# Reading a nanobody interface on a HIT domain-containing protein

The nanobody covers a patch of its target, a HIT domain-containing protein, formed by two helical stretches and a loop. The surface is rich in alanine and other nonpolar residues, and it also includes a lysine and an arginine.

Target sequence: MAEFQLDPAFVATSHAVIDLPLCEVRLQDDARYPWLVLLPRQPGLRELEDLTPAERAQLMEETIRAGSAVRAVGALLGLRIDKLNIGALGNVTAQLHVHVVGRRGDDPAWPGPVWGHSPAQAYDEAVRDAAIATARKALAA

Starting nanobody: QLQLVESGGGLVQAGGSMRLSCAASRNIKLDSMGWHRQAPGKQRELVAKIADDITIYADSVKGRFTISRDNTKNTVYLQMNSLKVEDTAVYYCAAFIGKEGATYWGQGTQVTVSS

This is the structural model for those sequences.
């Protein structure tokens, strides 16, 4: 039987935060943006239609909760959030995942998307650990 | 127009202790507060930050410095113990106001650690 496994790309580019009922939540390792990634924990998922209607509804609710956590990380980092960008891509890493990114009018990619814009700026370890703790606290509430 | 007023800086011997304070001029929600420092010829660097009950410390000060807030006075403190000559810098208070999306800075206070 197939089991849920993270694509190595997520291990390489992000840090574990918490498991919600459906998704593993991870912090994208780019300190320029408050940015969480949600991965529904079922094997073989590639597209949103691979989920049942109930699972898609749960994914949307967890995405909303992740948005609140992104705002909390923004406050920790001193970064204003003018908009949330939410997207499910997959051209490079096909495993189903949903991005939730805090955007501000003066961020490096504004008004364009963050994907493919420029190299990530990794978190300093102390800031990363605080961002993870912040997101975990917001999602556990 | 938020004003941040630092106090508590000065001259101290290596191994000694010092406490910095920073008070906000207005009673307004400050989503995070913190301390940065700038030594001669160097860029300003984060020393410590507090948001709610989550704290961040630079590696160079972990275990020696403690950041705290007085919830009733919109005041942040930096307790600095086991001071080293390398801690000599101008220390700046910073506060982030989430509703404005803005960071405010104090004027800075000199801390000089003599051997």
């Amino acid at each position: 039987m197939a089991e849920f496994q993270l694509d190595p790309a997520f291990v390489a580019t992000s840090h574990a935060v918490i498991d919600l009922p459906l998704c593993e939540v991870r912090l994208q390792d780019d300190a320029r943006y408050p940015w969480l990634v949600l991965l529904p924990r079922q094997p073989g998922l590639r597209e949103l239609e691979d989920l049942t209607p109930a699972e898609r509804a749960q994914l949307m609710e967890e995405t909303i909760r992740a948005g609140s956590a992104v705002r909390a990380v923004g406050a920790l980092l001193g970064l204003r959030i003018d908009k949330l960008n939410i997207g499910a891509l997959g051209n490079v890493t096909a495993q189903l995942h949903v991005h939730v990114v805090g955007r501000r009018g003066d961020d490096p990619a504004w008004p364009g998307p963050v994907w493919g814009h420029s190299p990530a700026q990794a978190y300093d370890e102390a800031v990363r650990d605080a961002a993870i703790a912040t997101a975990r606290k917001a999602l556990a509430a | 127009q938020l004003q941040l007023v630092e106090s508590g800086g000065g001259l101290v011997q290596a191994g000694g202790s010092m406490r910095l304070s920073c008070a906000a001029s207005r009673n307004i929600k400050l989503d995070s507060m913190g301390w940065h420092r700038q030594a001669p010829g160097k860029q300003r660097e984060l020393v410590a930050k507090i948001a709610d009950d989550i704290t961040i410390y630079a590696d160079s000060v972990k275990g020696r410095f403690t950041i705290s807030r007085d919830n009733t006075k919109n005041t942040v403190y930096l307790q600095m113990n086991s001071l080293k000559v390398e801690d000599t810098a101008v220390y700046y208070c910073a506060a982030f106001i989430g509703k404005e999306g803005a960071t405010y800075w104090g004027q800075g206070t000199q801390v000089t650690v003599s051997s």

On the target, one helical stretch supplies A72 and G74 through L77, the loop supplies G78, L79 and R80, and the other stretch supplies A126, V127, A130, A133, T134 and K137. Numbering runs sequentially along each chain and follows no antibody scheme.

All structures and outcomes here are computed, and none is measured in the lab. Each variant makes one substitution in the template, meaning the best design so far, and is compared with it.

## 1. I56F

Q: Binder I56, in CDR2, rests against target L76, A126, V127 and A130. Is predicted binding lower or higher after I56F?

A: Far lower. The variant cannot be placed reliably on the target, so its contacts are unknown. A rigid ring may fit less well than isoleucine between the two helical stretches. The starting design remains the template.

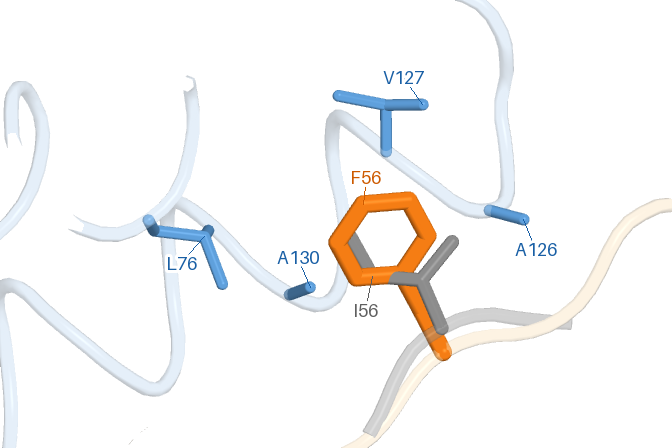
I56F beside target L76, A126, V127 and A130, with the old side chain gray, the new one orange and target residues blue. Only one of the repeated predictions is pictured each time, with dashes for its possible hydrogen bonds; the text counts only contacts that most of the models share.

## 2. A102E

Q: Binder A102, in CDR3, makes no consistent contact with the target. Does A102E reduce the predicted affinity?

A: No, it raises the predicted affinity, and A102E enters the template. The glutamate has no lasting partner on the target either, so the contacts do not explain the gain.

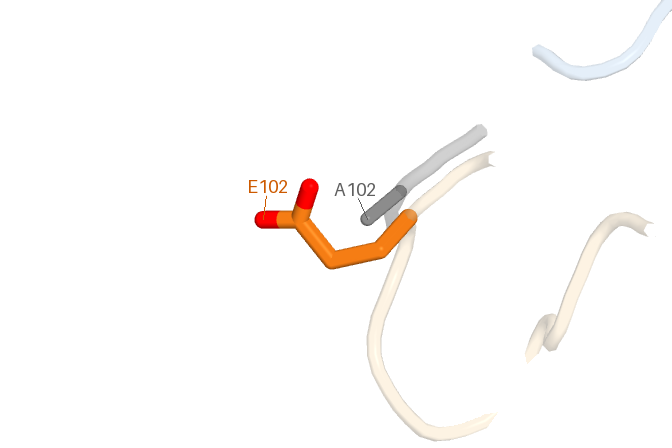
A102E, with no target residue near enough to be drawn.

## 3. A51Y

Q: Binder A51, in CDR2, touches target L76. Is A51Y bad news for modelled binding?

A: No, it is very good news: modelled binding rises sharply. Y51 keeps L76 and also reaches target A75 and T134, while binder I56 gives up its contact with L76. The ring probably fills space that alanine leaves open, bridging the two helical stretches. The template now carries A51Y and A102E.

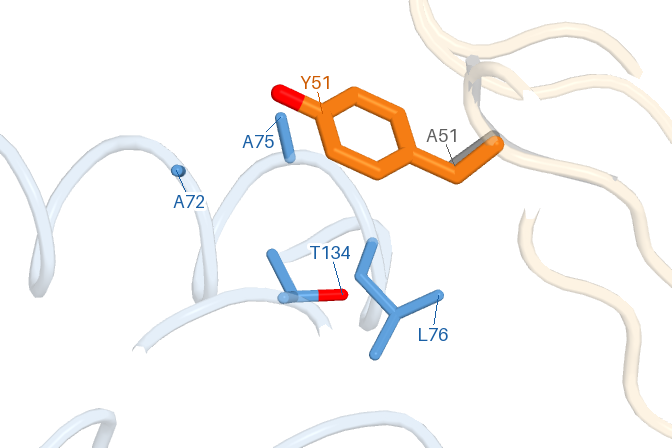
A51Y with target A72, A75, L76 and T134.

## 4. Y51V

Q: Binder Y51 lies against target A75, L76 and T134. Were the binder to carry Y51V, how would it fare relative to the template?

A: Likely far worse. No dependable binding arrangement emerges. Valine is hydrophobic, but presumably too short to span the surface that tyrosine covers. The template keeps Y51.

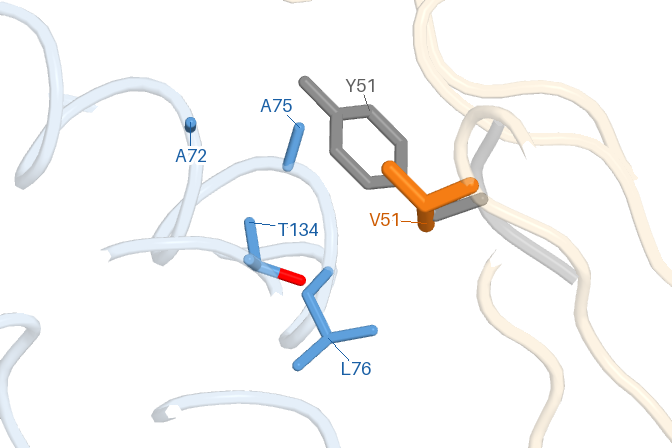
Y51V near target A72, A75, L76 and T134.

## 5. K49F

Q: Binder K49, in CDR2, hydrogen-bonds to the backbone of target L76. Does K49F improve complementarity at the interface?

A: No, predicted binding worsens greatly, and K49 stays. The binder shifts, with F49 against target A75 and L76. Binder H36 now hydrogen-bonds to the L76 backbone, binder L46 touches L76, and Y51 trades target A75 for K137. Binder D31 and S32 both lose their hold on A75. Phenylalanine's side chain cannot donate a hydrogen bond, and the new contacts apparently do not make up for the lost arrangement.

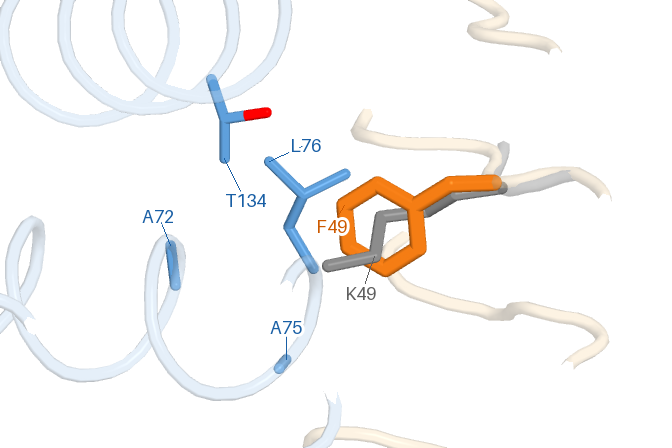
K49F with target A72, A75, L76 and T134, the old binder laid onto the new pose.

## 6. F96R

Q: Binder F96, in CDR3, covers target A75, G78 and L79. Will F96R let the binder engage the target more strongly?

A: No, it is predicted to engage far less strongly, and F96 is kept. The variant has no trustworthy placement. Arginine brings a charge that is probably costly to bury against this uncharged patch, especially with target R80 nearby.

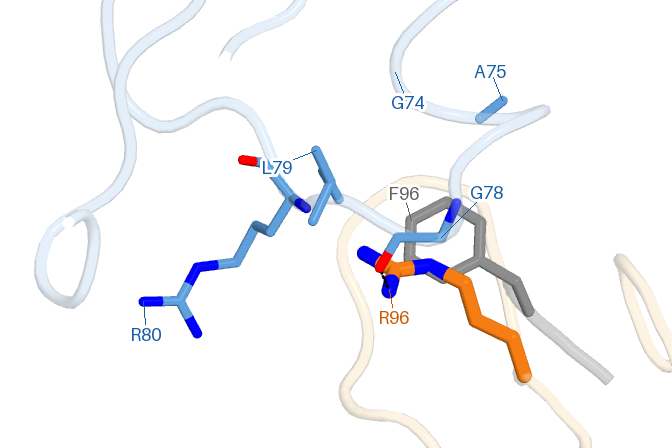
F96R beside target G74, A75, G78, L79 and R80.

## 7. G101F

Q: Binder G101, in CDR3, only grazes target R80. Is computed binding lower or higher after G101F?

A: Much lower, so the template keeps G101. The complex is too uncertain to read contacts from. Glycine takes little room and permits unusual backbone angles, so a bulky ring may crowd the target or distort CDR3.

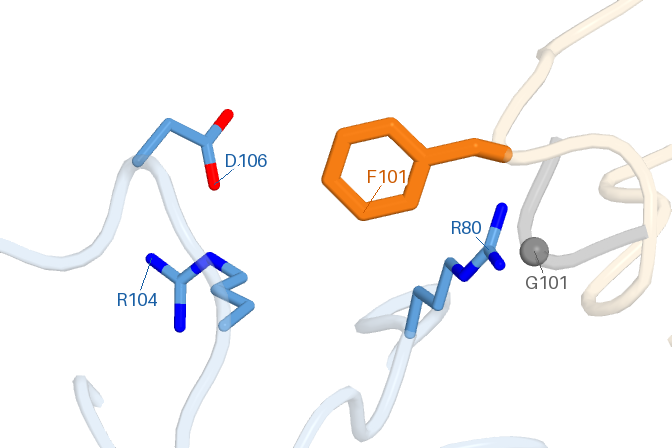
G101F with target R80, R104 and D106.

## 8. S32E

Q: Binder S32, in CDR1, hydrogen-bonds to the backbone of target A75. Does S32E reduce the expected affinity?

A: Yes, by a wide margin, and S32 stays. No convincing pose is found. Glutamate is longer and negatively charged, and it probably cannot stand in for a small hydroxyl so close to the target backbone.

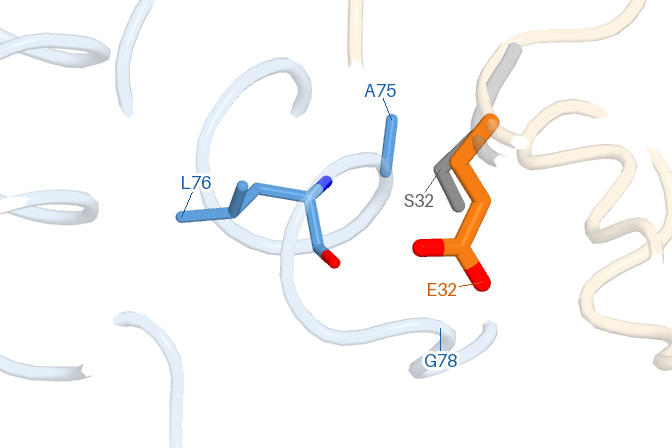
S32E with target A75, L76 and G78, the variant laid onto the earlier design's pose.

## 9. I56F

Q: With Y51 and E102 in the template, binder I56 touches target V127 and A130. Is I56F bad news for binding in this setting?

A: Yes, predicted binding suffers badly, and I56 is retained. F56 keeps both contacts and adds target L76. Binder Y51 gains target A72 and F96 gains target R80, while binder D31 loses A75. The contacts alone do not explain the drop, but a loss on both templates suggests that isoleucine's shape suits this site better.

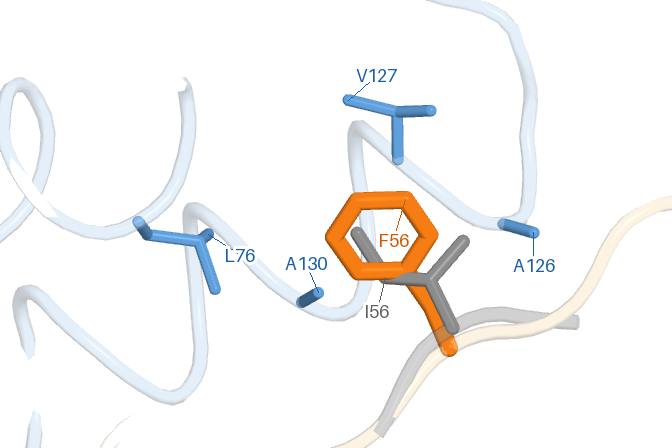
I56F against target L76, A126, V127 and A130.

## 10. F96Y

Q: Binder F96 sits against target A75, G78 and L79. Were the binder to carry F96Y, how would it compare with the template?

A: Likely far worse, so the template is unchanged. Y96 retains only G78, and binder D31 loses target A75. The added hydroxyl needs both room and a polar partner, and it may push the ring off its nonpolar seat.

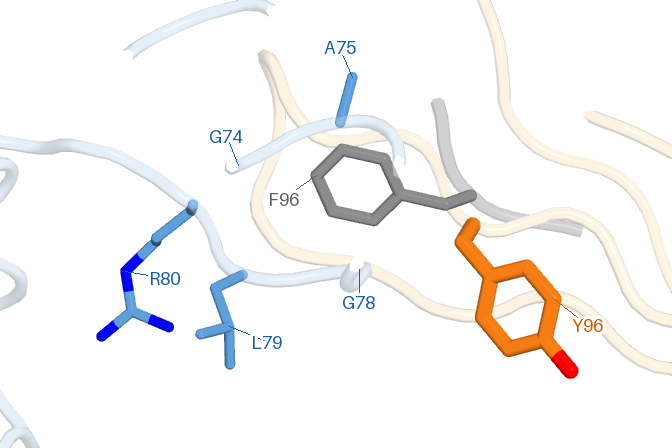
F96Y near target G74, A75, G78, L79 and R80.

## 11. D31W

Q: Binder D31, in CDR1, leans on target A75. Does D31W improve complementarity with the target?

A: No, modelled binding worsens, and D31 stays. W31 finds no stable contact, although binder Y51, I56 and F96 pick up target A72, L76 and R80, respectively. Tryptophan may be too large to settle where aspartate sits, leaving its hydrophobic surface unused.

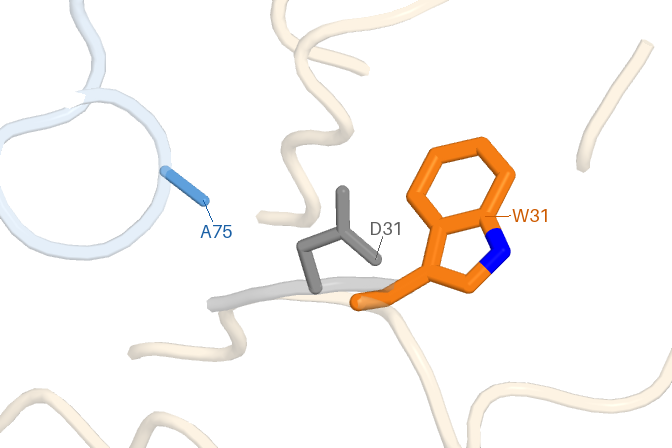
D31W with target A75.

## 12. Y51S

Q: Binder Y51 spans target A75, L76 and T134. Will Y51S let the binder grip the target more strongly?

A: No, the predicted grip is far weaker, and Y51 is kept. S51 touches only L76, and binder I56 regains its contact there, echoing the arrangement with alanine. Serine keeps a hydroxyl but lacks the ring, which suggests that tyrosine's reach and packing surface matter.

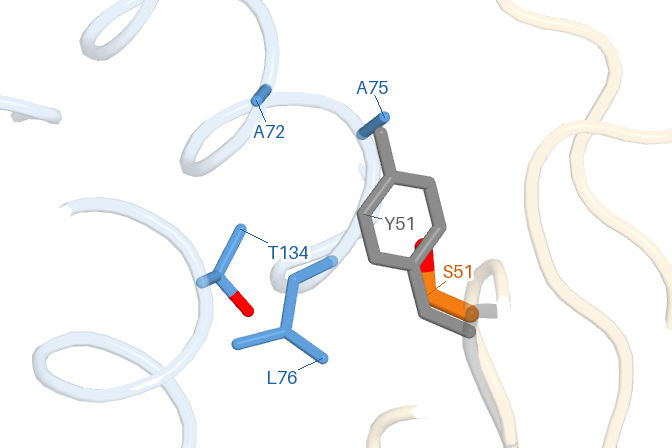
Y51S beside target A72, A75, L76 and T134.

## 13. S32I

Q: Binder S32 forms a hydrogen bond with the main chain of target A75. Is predicted binding lower or higher after S32I?

A: Far lower, and the template keeps S32. The binder's position on the target becomes uncertain. Isoleucine lacks a hydroxyl and adds branched bulk. Together with S32E, this points to a need for a small hydrogen-bonding side chain.

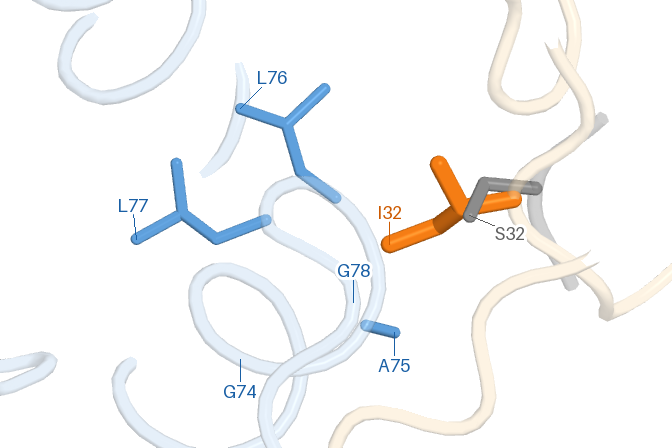
S32I with target G74, A75, L76, L77 and G78, the variant laid onto the earlier design's pose.

## 14. D53Y

Q: Binder D53, in CDR2, forms a salt bridge with target K137. Does D53Y reduce the computed affinity?

A: Yes, greatly, so D53 stays. Y53 merely brushes K137, while binder I56 gains target L76 and binder D31 loses A75. Loss of the charge pair is the likely cause, even though the neighboring binder D52 is still present.

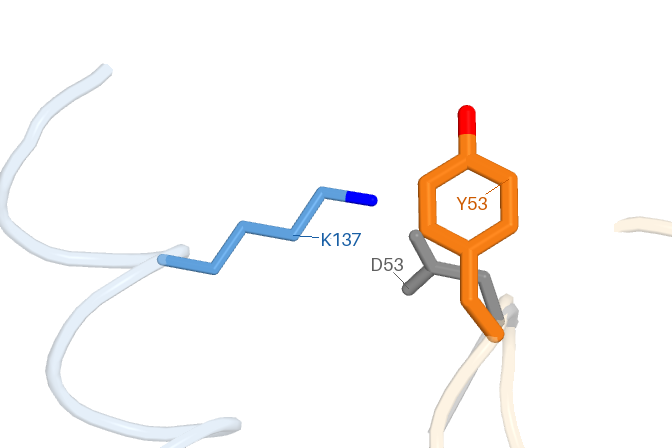
D53Y with target K137.

## 15. Y51W

Q: The ring of binder Y51 meets target A75, L76 and T134. Is Y51W bad news for binding?

A: Yes, predicted binding falls steeply, and Y51 remains. W51 keeps those contacts and adds target A72, while binder D52 and I56 gain packing with target K137 and L76, respectively. The contacts offer no clear explanation. The larger ring may fit awkwardly, or tyrosine's hydroxyl may help when held at the end of its ring.

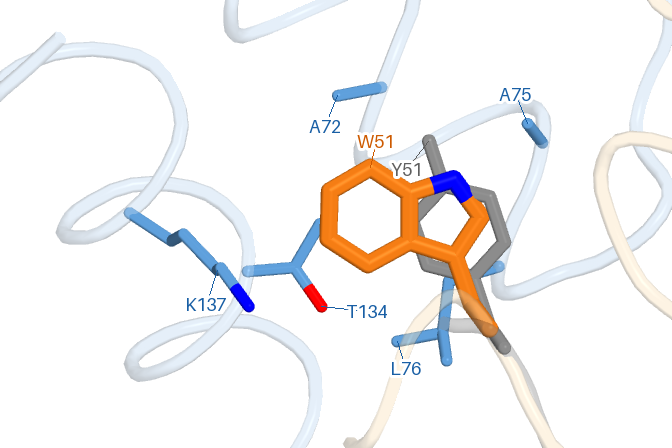
Y51W among target A72, A75, L76, T134 and K137.

## 16. F96V

Q: Binder F96 contacts target A75, G78 and L79. Were the binder to carry F96V, how would it fare relative to the template?

A: Likely far worse, and F96 stays. V96 touches only A75, which binder D31 loses. Binder Y51 gains target A72, I56 gains L76, and binder K99 forms a backbone hydrogen bond to target R71. Valine seems too short to reach the target loop, and the gains elsewhere apparently do not compensate.

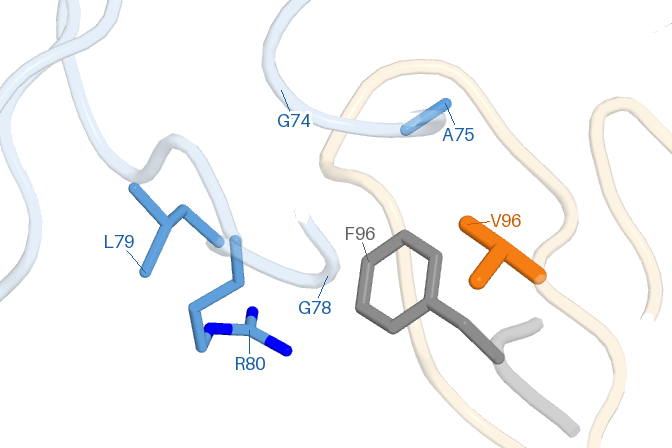
F96V with target G74, A75, G78, L79 and R80.

## 17. I54F

Q: Binder I54, in CDR2, nestles against target A130, A133 and T134. Does I54F improve the fit at the interface?

A: No, predicted binding worsens greatly, and I54 is kept. No reliable complex is obtained. These small helical residues probably form a shallow seat that suits isoleucine better than a broad ring.

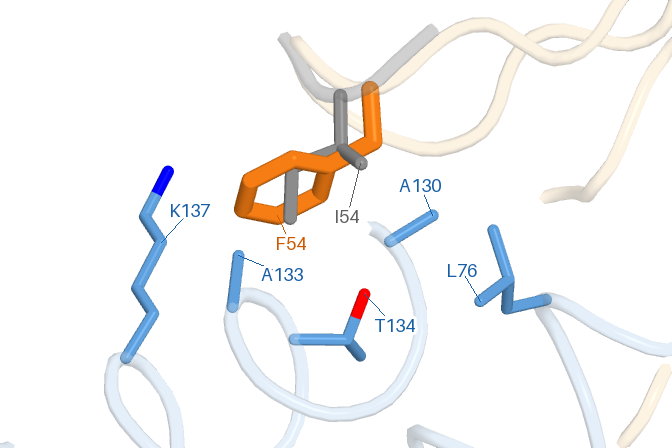
I54F near target L76, A130, A133, T134 and K137.

## What this target wants from a binder

The best design is the starting nanobody with A51Y and A102E. It ranks far above the start, and its interface is predicted with moderate confidence.

Final nanobody: QLQLVESGGGLVQAGGSMRLSCAASRNIKLDSMGWHRQAPGKQRELVAKIYDDITIYADSVKGRFTISRDNTKNTVYLQMNSLKVEDTAVYYCAAFIGKEGETYWGQGTQVTVSS

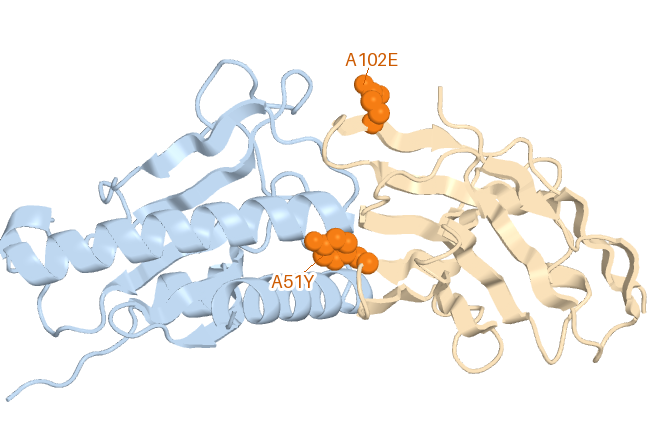
The whole final complex, with the target pale blue, the binder pale orange and the side chains changed by A51Y and A102E as orange spheres.

The predictions favor closely sized packing side chains on the binder. Tyrosine at 51 bridges target A75, L76 and T134, and outranks alanine, valine, serine and tryptophan. Phenylalanine at 96 covers target A75, G78 and L79, and outranks arginine, tyrosine and valine. At 54 and 56, isoleucine suits the helical surface around target A130 better than phenylalanine does.

They also favor specific polar anchors: binder S32 and K49 for hydrogen bonds to the backbone of target A75 and L76, and binder D52 and D53 for salt bridges with target K137, although D52 is never varied. Glutamate is preferred to alanine at binder position 102, for reasons the contacts do not reveal.

The predictions disfavor trading polar anchors for hydrophobic bulk, enlarging binder S32, and placing large rings at binder positions 31 or 101. Several variants gain contacts and still rank lower, so the shape and chemistry of each side chain appear to be a better guide than how many target residues it touches.